# Side-chain swaps in a minibinder against an IrrE N-terminal-like domain

The starting design is a helical, 65-residue minibinder set against an IrrE N-terminal-like domain-containing protein from Oceanospirillaceae. All structures and binding effects described here are predicted, not measured.

Target sequence: MDFRYLTPGEKELARSVFFNEIDYSKIRIYNRKWQFFQPKDRAMAPNGNIYYPQGSNQYSSNFYNADIHKRATFIHELGHVWQHQNKINVKLRGTFERSYDYLPLSPDTNFNDLGIEQQAQMIRDYYYLMHGFRGDGWPDIEIYKLVIPFIK

Starting binder: VTVEELAARYRERVPDLGDPRDDDFDPESNSFLGMAFAAYFRTRDPEKKAEAAALIFDEGGEVLQ

Structure prediction before any mutation:
């Protein structure tokens, strides 16, 4: 079998961030490269599915049981799945929109004006904050809830 | 158009990502197209080189006009 679907636990952790904004039944997780030159430890979600190369240090067969860093990276890739399901051309925009840095973040930040990596990173960092982790320069979690359009 | 010409356009369009022809170019922090360029210039396998070139022409010919 070339791919797997999300486990029940993976759906549970994803729903804590994305709620019903993603059709989870459509997501395929591959434990193989999308293209032969994909770096082993770089997950990619170019087309609504997620590709973890064989032996990747970011892969888990069940992210529900994984450490926080693997779970946060998984949430980042699900951010690209959400973008794809909302008709964003992740592959094309990803050529030019390479910044991950969405800071400074304020209540006035317009989420839709951010690049695709900035959006995915902000969503990832929200997941970290939910679980008690904080990075340098991150504002209060309430700001993330205001800016990210599907967070309640 | 050649792969070299497309690499030059890539450098001009996204200069912060470096020059794919250079030895210090970092494909792991680069775009998908940047990774394809690095694969093209660095592989010694003719089949993989042709595969990378085909992807560069397909994606880069449109994006890097």

The binder's second and third helices lie against a target loop running from Trp34 to Met44, with binder Phe32 reaching across it. Binder Arg13, Val14, Leu33 and Val63 meet a helical patch formed by target Leu92, Thr95 and Phe96, and binder Glu59 forms a salt bridge with target Lys91.

Each variant is compared with its parent, the best design up to that point.

## Leu17 to Tyr, Leu55 to Phe

Leu17 to Tyr with Leu55 to Phe probably makes a much better binder. In a binder loop, Leu17 only rests against target Arg98; tyrosine keeps that contact and hydrogen-bonds to both Arg98 and the Phe96 backbone. On the third helix, Phe55 retains leucine's contacts with target Gln35 and Phe37 and also reaches Trp34. Either swap could contribute, and both are carried forward.

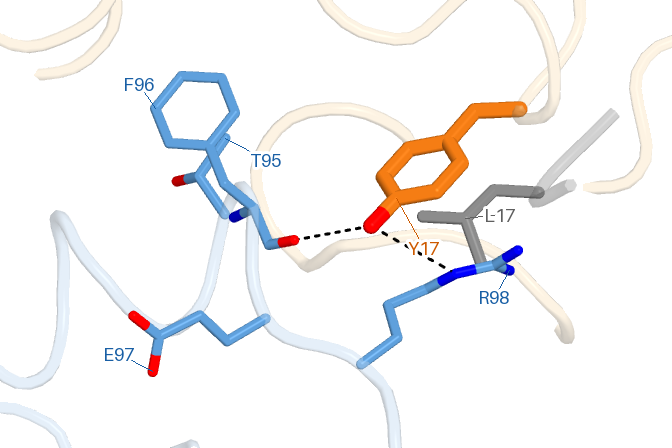
Leu17 to Tyr near target Phe96 and Arg98, with the old side chain gray, the new one orange and target residues blue. Here and below, any dashes link polar atoms that lie close in one sampled model; a bond that most other predictions lack is treated as absent in the text.

## Arg13 to Ala, Glu28 to Asp, Glu51 to Asp

Following Arg13 to Ala, Glu28 to Asp and Glu51 to Asp, the binder is predicted to hold far less tightly. In the parent, Arg13 touches target Phe96, Glu28 makes a backbone hydrogen bond to target Arg42, and Glu51 touches target Phe36. Shorter side chains may give up packing, but the variant has no reliable pose to show which matters.

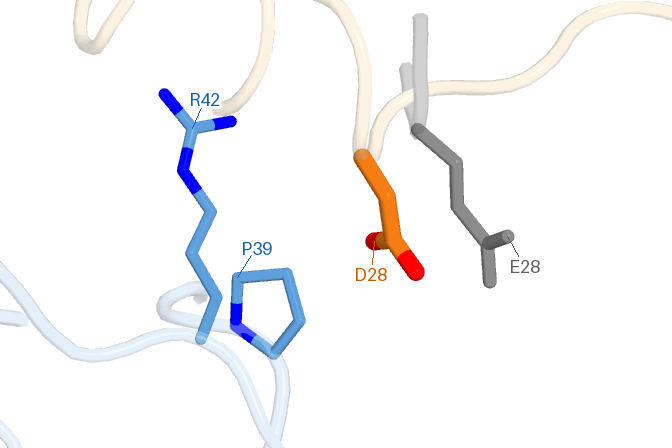
Glu28 to Asp near target Pro39 and Arg42.

## Ala52 to Trp

Where Ala52 becomes Trp, predicted affinity falls sharply. This third-helix alanine sits against target Phe36, and a bulky indole probably cannot fit the space its methyl group fills. No convincing complex emerges.

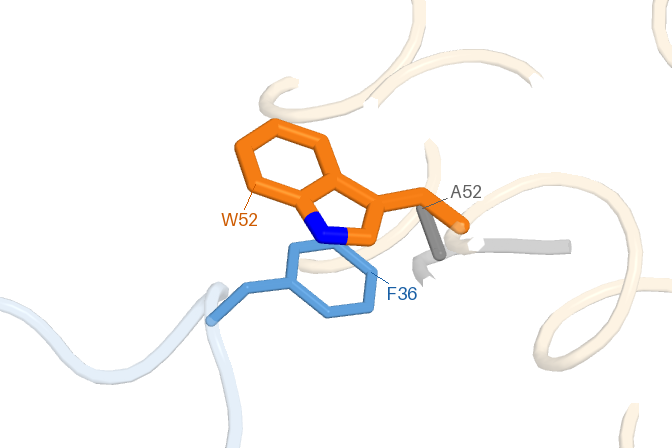
Ala52 to Trp beside target Phe36.

## Met35 to Arg

The short version for Met35 to Arg is likely better binding. On the second helix, methionine touches target Phe37, Pro39 and Arg42. Arginine keeps the Pro39 contact but brings its positive charge close to Arg42, while binder Glu28 loses its hydrogen bond to that residue. Binder Val63 does gain contact with target Thr95, but these changes do not readily explain the gain. Arg35 joins the parent.

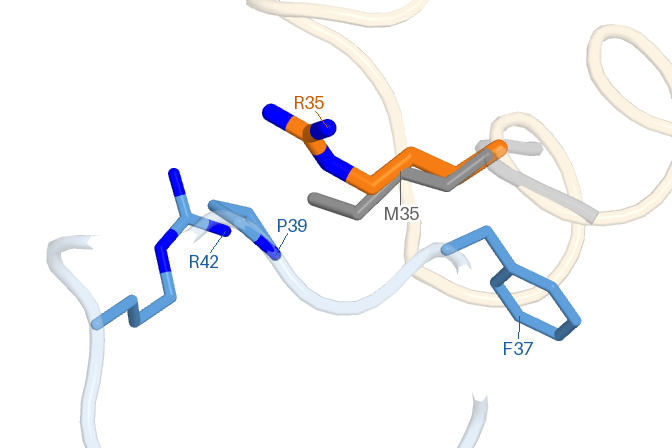
Met35 to Arg near target Phe37, Pro39 and Arg42.

## Glu28 to Tyr, Phe32 to Trp, Ala39 to Glu

Combining Glu28 to Tyr, Phe32 to Trp and Ala39 to Glu likely disfavors complex formation strongly. The parent's Glu28 only grazes the target, but Phe32 nestles among target Trp34, Gln35, Phe37, Gln38 and Met44, and Ala39 meets target Phe36 and Phe37. A larger ring could crowd the first site, and a carboxylate could suit the second poorly. With the pose uncertain, both remain guesses.

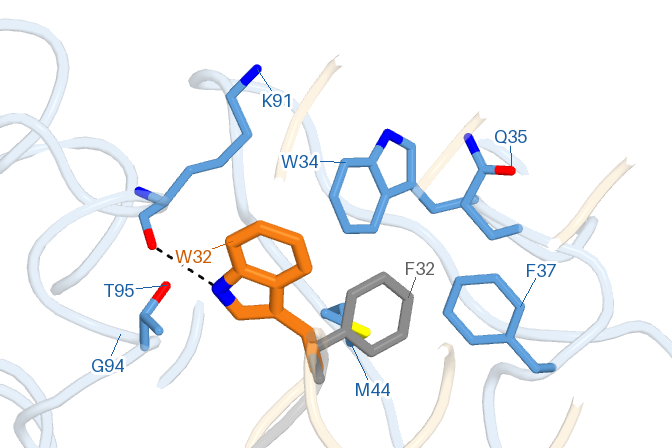
Phe32 to Trp among target Trp34, Gln35, Phe37 and Met44.

## Phe55 to Leu

Computed against the parent, Phe55 to Leu is strongly negative for binding, and leaves no dependable pose. This reversal removes the ring lying against target Trp34, Gln35 and Phe37. Since binder Tyr17 is still present, the result suggests that Phe55 matters in its own right.

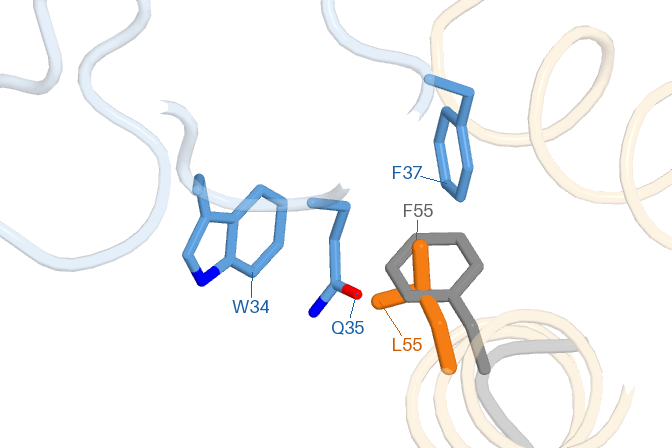
Phe55 to Leu near target Trp34, Gln35 and Phe37.

## Tyr17 to Trp, Ala36 to Ile

Tyr17 to Trp with Ala36 to Ile probably makes a much worse binder. Tryptophan lacks the tyrosine hydroxyl that can bond to the target's Phe96 backbone, and isoleucine adds branched bulk where alanine meets target Phe37. Either could hurt, and the variant cannot be placed with confidence.

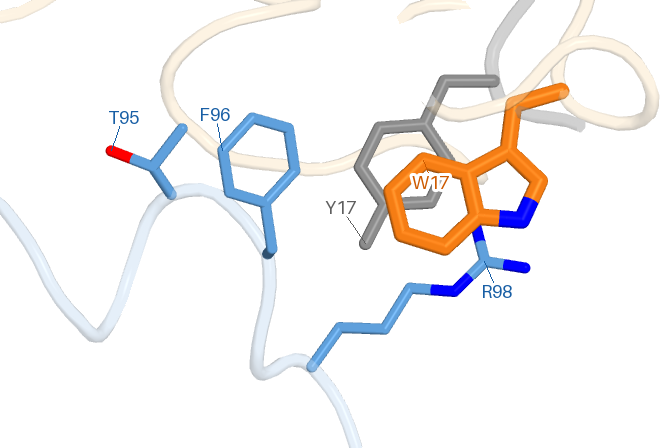
Tyr17 to Trp near target Thr95, Phe96 and Arg98.

## Phe32 to Tyr

Following Phe32 to Tyr, the binder is expected to bind far less tightly. The ring keeps all its neighbors and even adds a hydrogen bond to the target's Gln35 backbone, so the contacts alone do not explain the loss. One possibility is that stripping water from the hydroxyl costs more than the new bond repays.

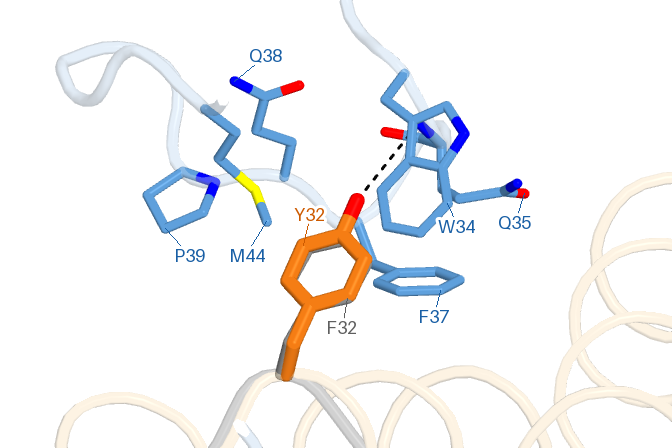
Phe32 to Tyr among target Trp34, Gln35, Phe37, Gln38 and Met44.

## Phe32 to Leu

Where Phe32 becomes Leu, modelled affinity slips. Leucine still touches target Trp34, Phe37 and Met44 but no longer reaches Gln35 or Gln38, although binder Arg35 gains a hydrogen bond to the target's Phe37 backbone. Taken with tyrosine, this suggests that the site prefers a full, nonpolar ring.

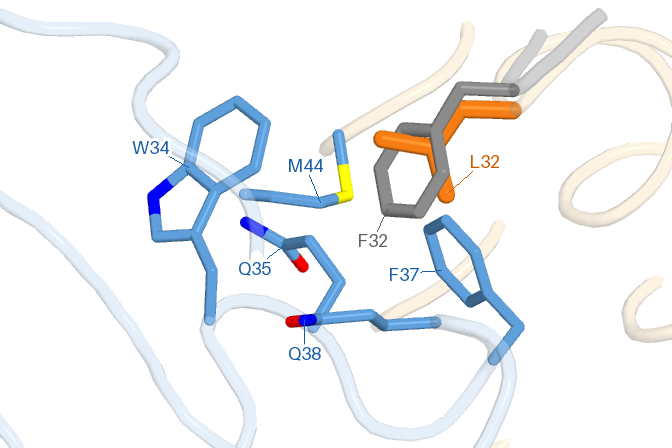
Phe32 to Leu among target Trp34, Gln35, Phe37, Gln38 and Met44.

## Phe57 to Leu

For Phe57 to Leu, the short version is likely better binding. Neither side chain at this third-helix position makes lasting contact with the target, so any benefit is presumably indirect, perhaps through the binder's own packing. Leu57 is carried forward.

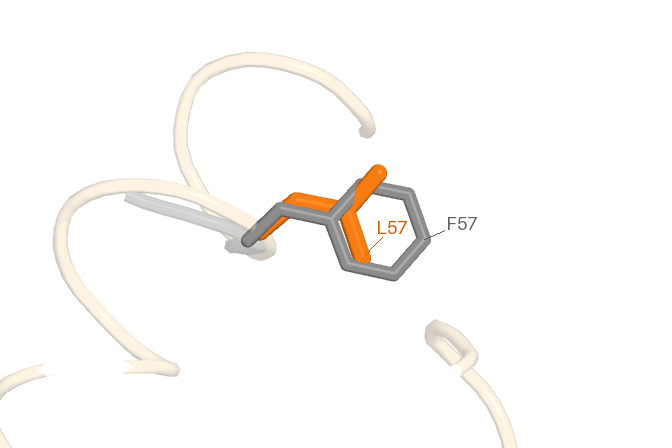
Phe57 to Leu, with no target residue close enough to draw.

## Glu28 to Asp, Glu51 to Val, Glu59 to Leu

Together, Glu28 to Asp, Glu51 to Val and Glu59 to Leu likely favor complex formation. Asp28 makes no steady target contact, and Val51 takes over glutamate's contact with target Phe36. Leu59 gives up the salt bridge to target Lys91 but still packs against it, while binder Glu62 gains contact with target Leu92. Nonpolar side chains may better suit the Phe36 ring and the lysine's hydrocarbon stem, though no swap can be credited alone. All three enter the parent.

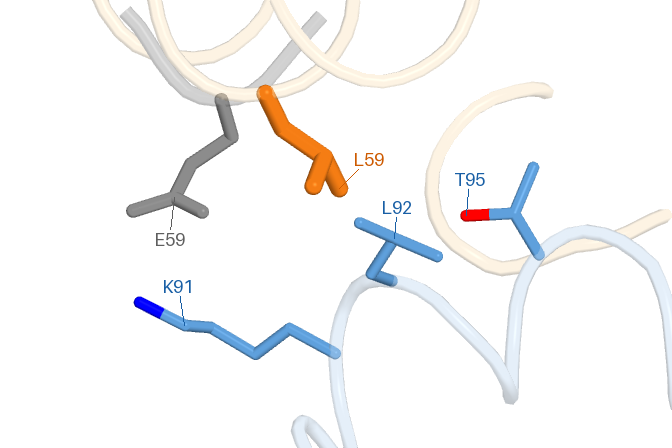
Glu59 to Leu near target Lys91, Leu92 and Thr95.

## Val63 to Lys

Relative to the parent, Val63 to Lys is computed to be strongly negative for binding. Near the end of the third helix, lysine touches target Leu92 and Phe96 just as valine does, and binder Tyr10 and Leu64 gain contact with Phe96. The penalty may come from placing a charge on this hydrophobic patch.

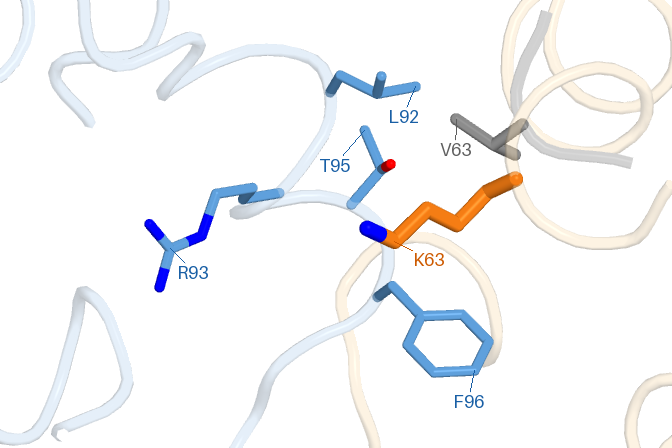
Val63 to Lys near target Leu92, Arg93, Thr95 and Phe96.

## Phe32 to Leu, Leu33 to Lys, Leu59 to Ala

Phe32 to Leu, Leu33 to Lys and Leu59 to Ala probably make a much worse binder, with no trustworthy pose. Leu32 is already unfavorable alone. The other swaps may compound that by putting a charge against target Thr95 and trimming the side chain that meets target Lys91.

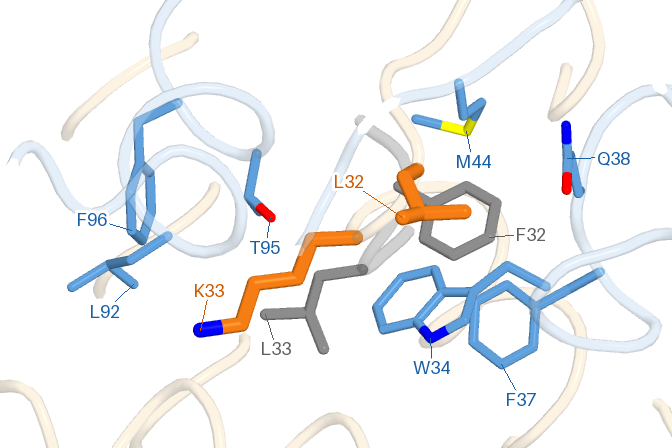
Phe32 to Leu and Leu33 to Lys near target Trp34, Phe37, Met44, Thr95 and Phe96.

## Ser31 to Asn, Ala36 to Val, Ala52 to Leu

Following Ser31 to Asn, Ala36 to Val and Ala52 to Leu, predicted binding is far weaker. The parent's small residues sit against target Thr95, Phe37 and Phe36, respectively. Enlarging them may prevent close approach, in line with the earlier swaps at binder positions 36 and 52, but the variant's placement is unresolved.

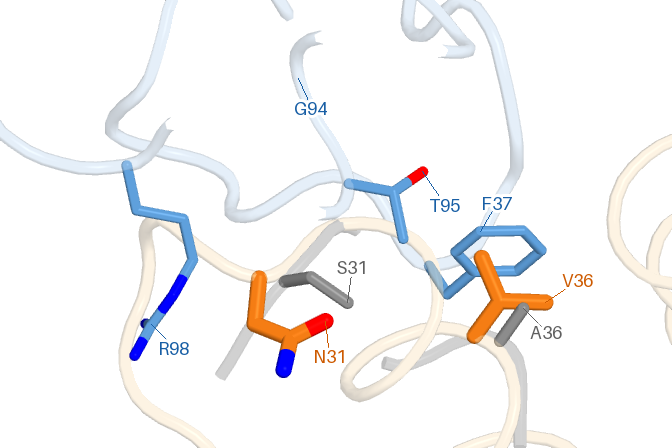
Ser31 to Asn and Ala36 to Val, laid onto the parent's pose near target Phe37, Thr95 and Arg98.

## Lys48 to Met

Where Lys48 becomes Met, computed affinity declines. Both third-helix side chains touch target Phe36, and the variant adds hydrogen bonds elsewhere, to target Asn89 and Arg98. The contacts leave the loss unexplained, though lysine's positive charge may interact favorably with the aromatic ring.

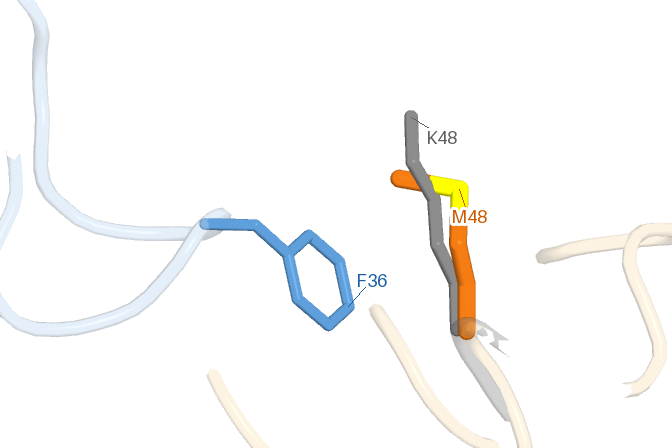
Lys48 to Met beside target Phe36.

## Ser31 to Arg, Phe32 to Leu, Lys48 to Tyr

In short, Ser31 to Arg, Phe32 to Leu and Lys48 to Tyr likely give much worse binding. Besides shrinking Phe32, the variant puts a long side chain where serine meets target Thr95 and again removes the lysine beside target Phe36. No reliable pose emerges to help separate these effects.

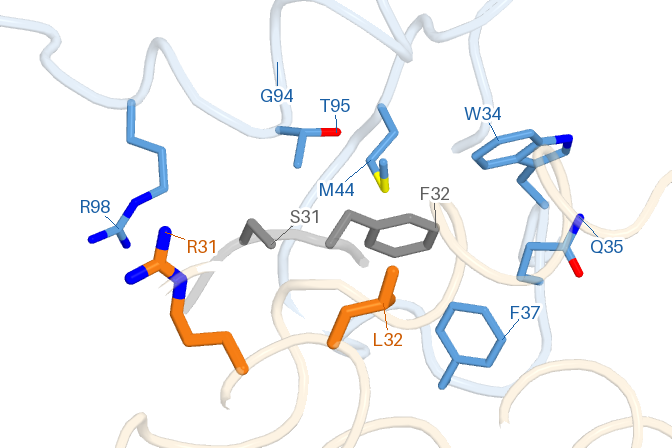
Phe32 to Leu and Ser31 to Arg, laid onto the parent's pose near target Trp34, Phe37, Met44, Thr95 and Arg98.

## Tyr17 to Phe, Phe32 to Gln, Val51 to Thr

Combining Tyr17 to Phe, Phe32 to Gln and Val51 to Thr likely weighs heavily against complex formation. Without the hydroxyl, Phe17 loses its bonds to target Phe96 and Arg98 and has no steady target contact. Gln32 puts a polar amide among target Trp34, Phe37 and Met44 and misses Gln35 and Gln38, while Thr51 still touches target Phe36. Lost hydrogen bonds and poorer packing may both contribute.

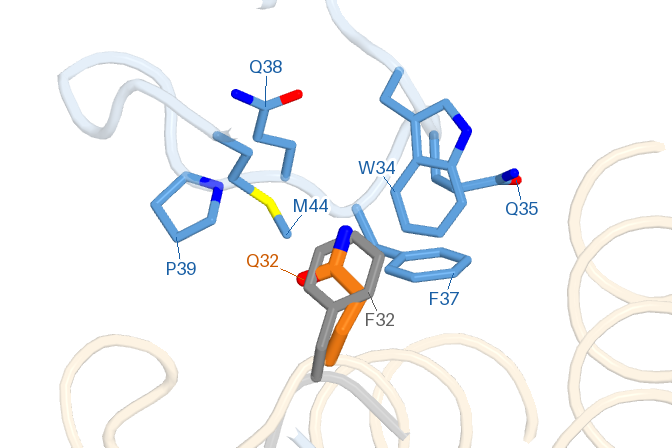
Phe32 to Gln among target Trp34, Gln35, Phe37, Gln38 and Met44.

## Phe55 to Leu with Val51 and Leu59 in place

Computed against the current parent, Phe55 to Leu is again strongly negative for binding. This time leucine is seen touching the same target residues, Trp34, Gln35 and Phe37, while binder Arg35 loses the bond it makes in this parent to the target's Phe37 backbone. A flat ring probably covers this aromatic surface more fully than leucine can.

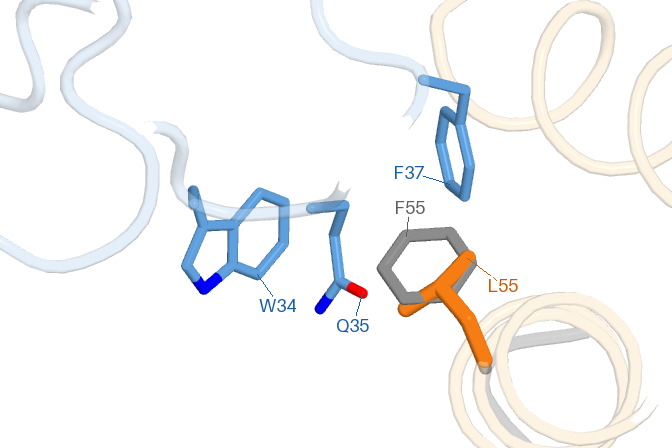
Phe55 to Leu near target Trp34, Gln35 and Phe37.

## What the target wants from a binder

The best design carries Tyr17, Asp28, Arg35, Val51, Phe55, Leu57 and Leu59. It is predicted to bind far better than the start, through a confidently modelled interface.

Final binder: VTVEELAARYRERVPDYGDPRDDDFDPDSNSFLGRAFAAYFRTRDPEKKAVAAAFILDLGGEVLQ

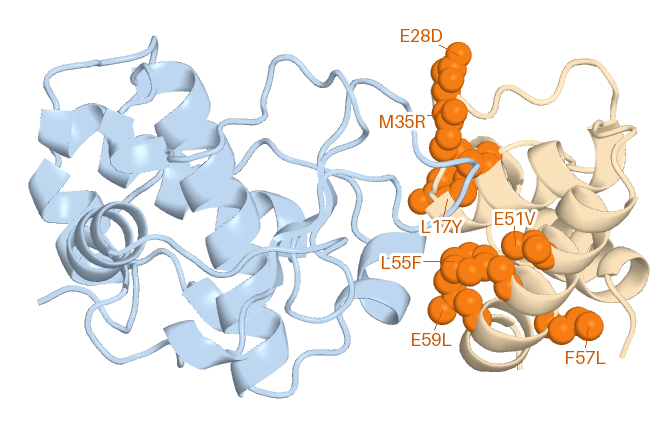
The final complex, with the target pale blue, the binder pale orange and side chains that differ from the start as orange spheres.

The predictions most clearly favor phenylalanine at binder positions 32 and 55, against the target loop bearing Trp34 and Phe37. Around target Phe36 and Phe37, they favor Lys48, Arg35 and a small residue at 52. Small residues at binder positions 31, 36 and 39 also look preferable, though those were changed only in combinations.

On the target's helical patch, the predictions favor valine over lysine at binder position 63. Tyr17 appears useful for hydrogen-bonding to target Phe96 and Arg98, and nonpolar Val51 and Leu59 are accommodated, but none was tested alone. Away from the interface, Leu57 is preferred to phenylalanine.

The changes to avoid, by these predictions, are shrinking either phenylalanine, making binder position 32 polar, adding bulk at the close-fitting alanines and placing a charge at position 63. An extra hydrogen bond is not, by itself, a sign of better predicted binding.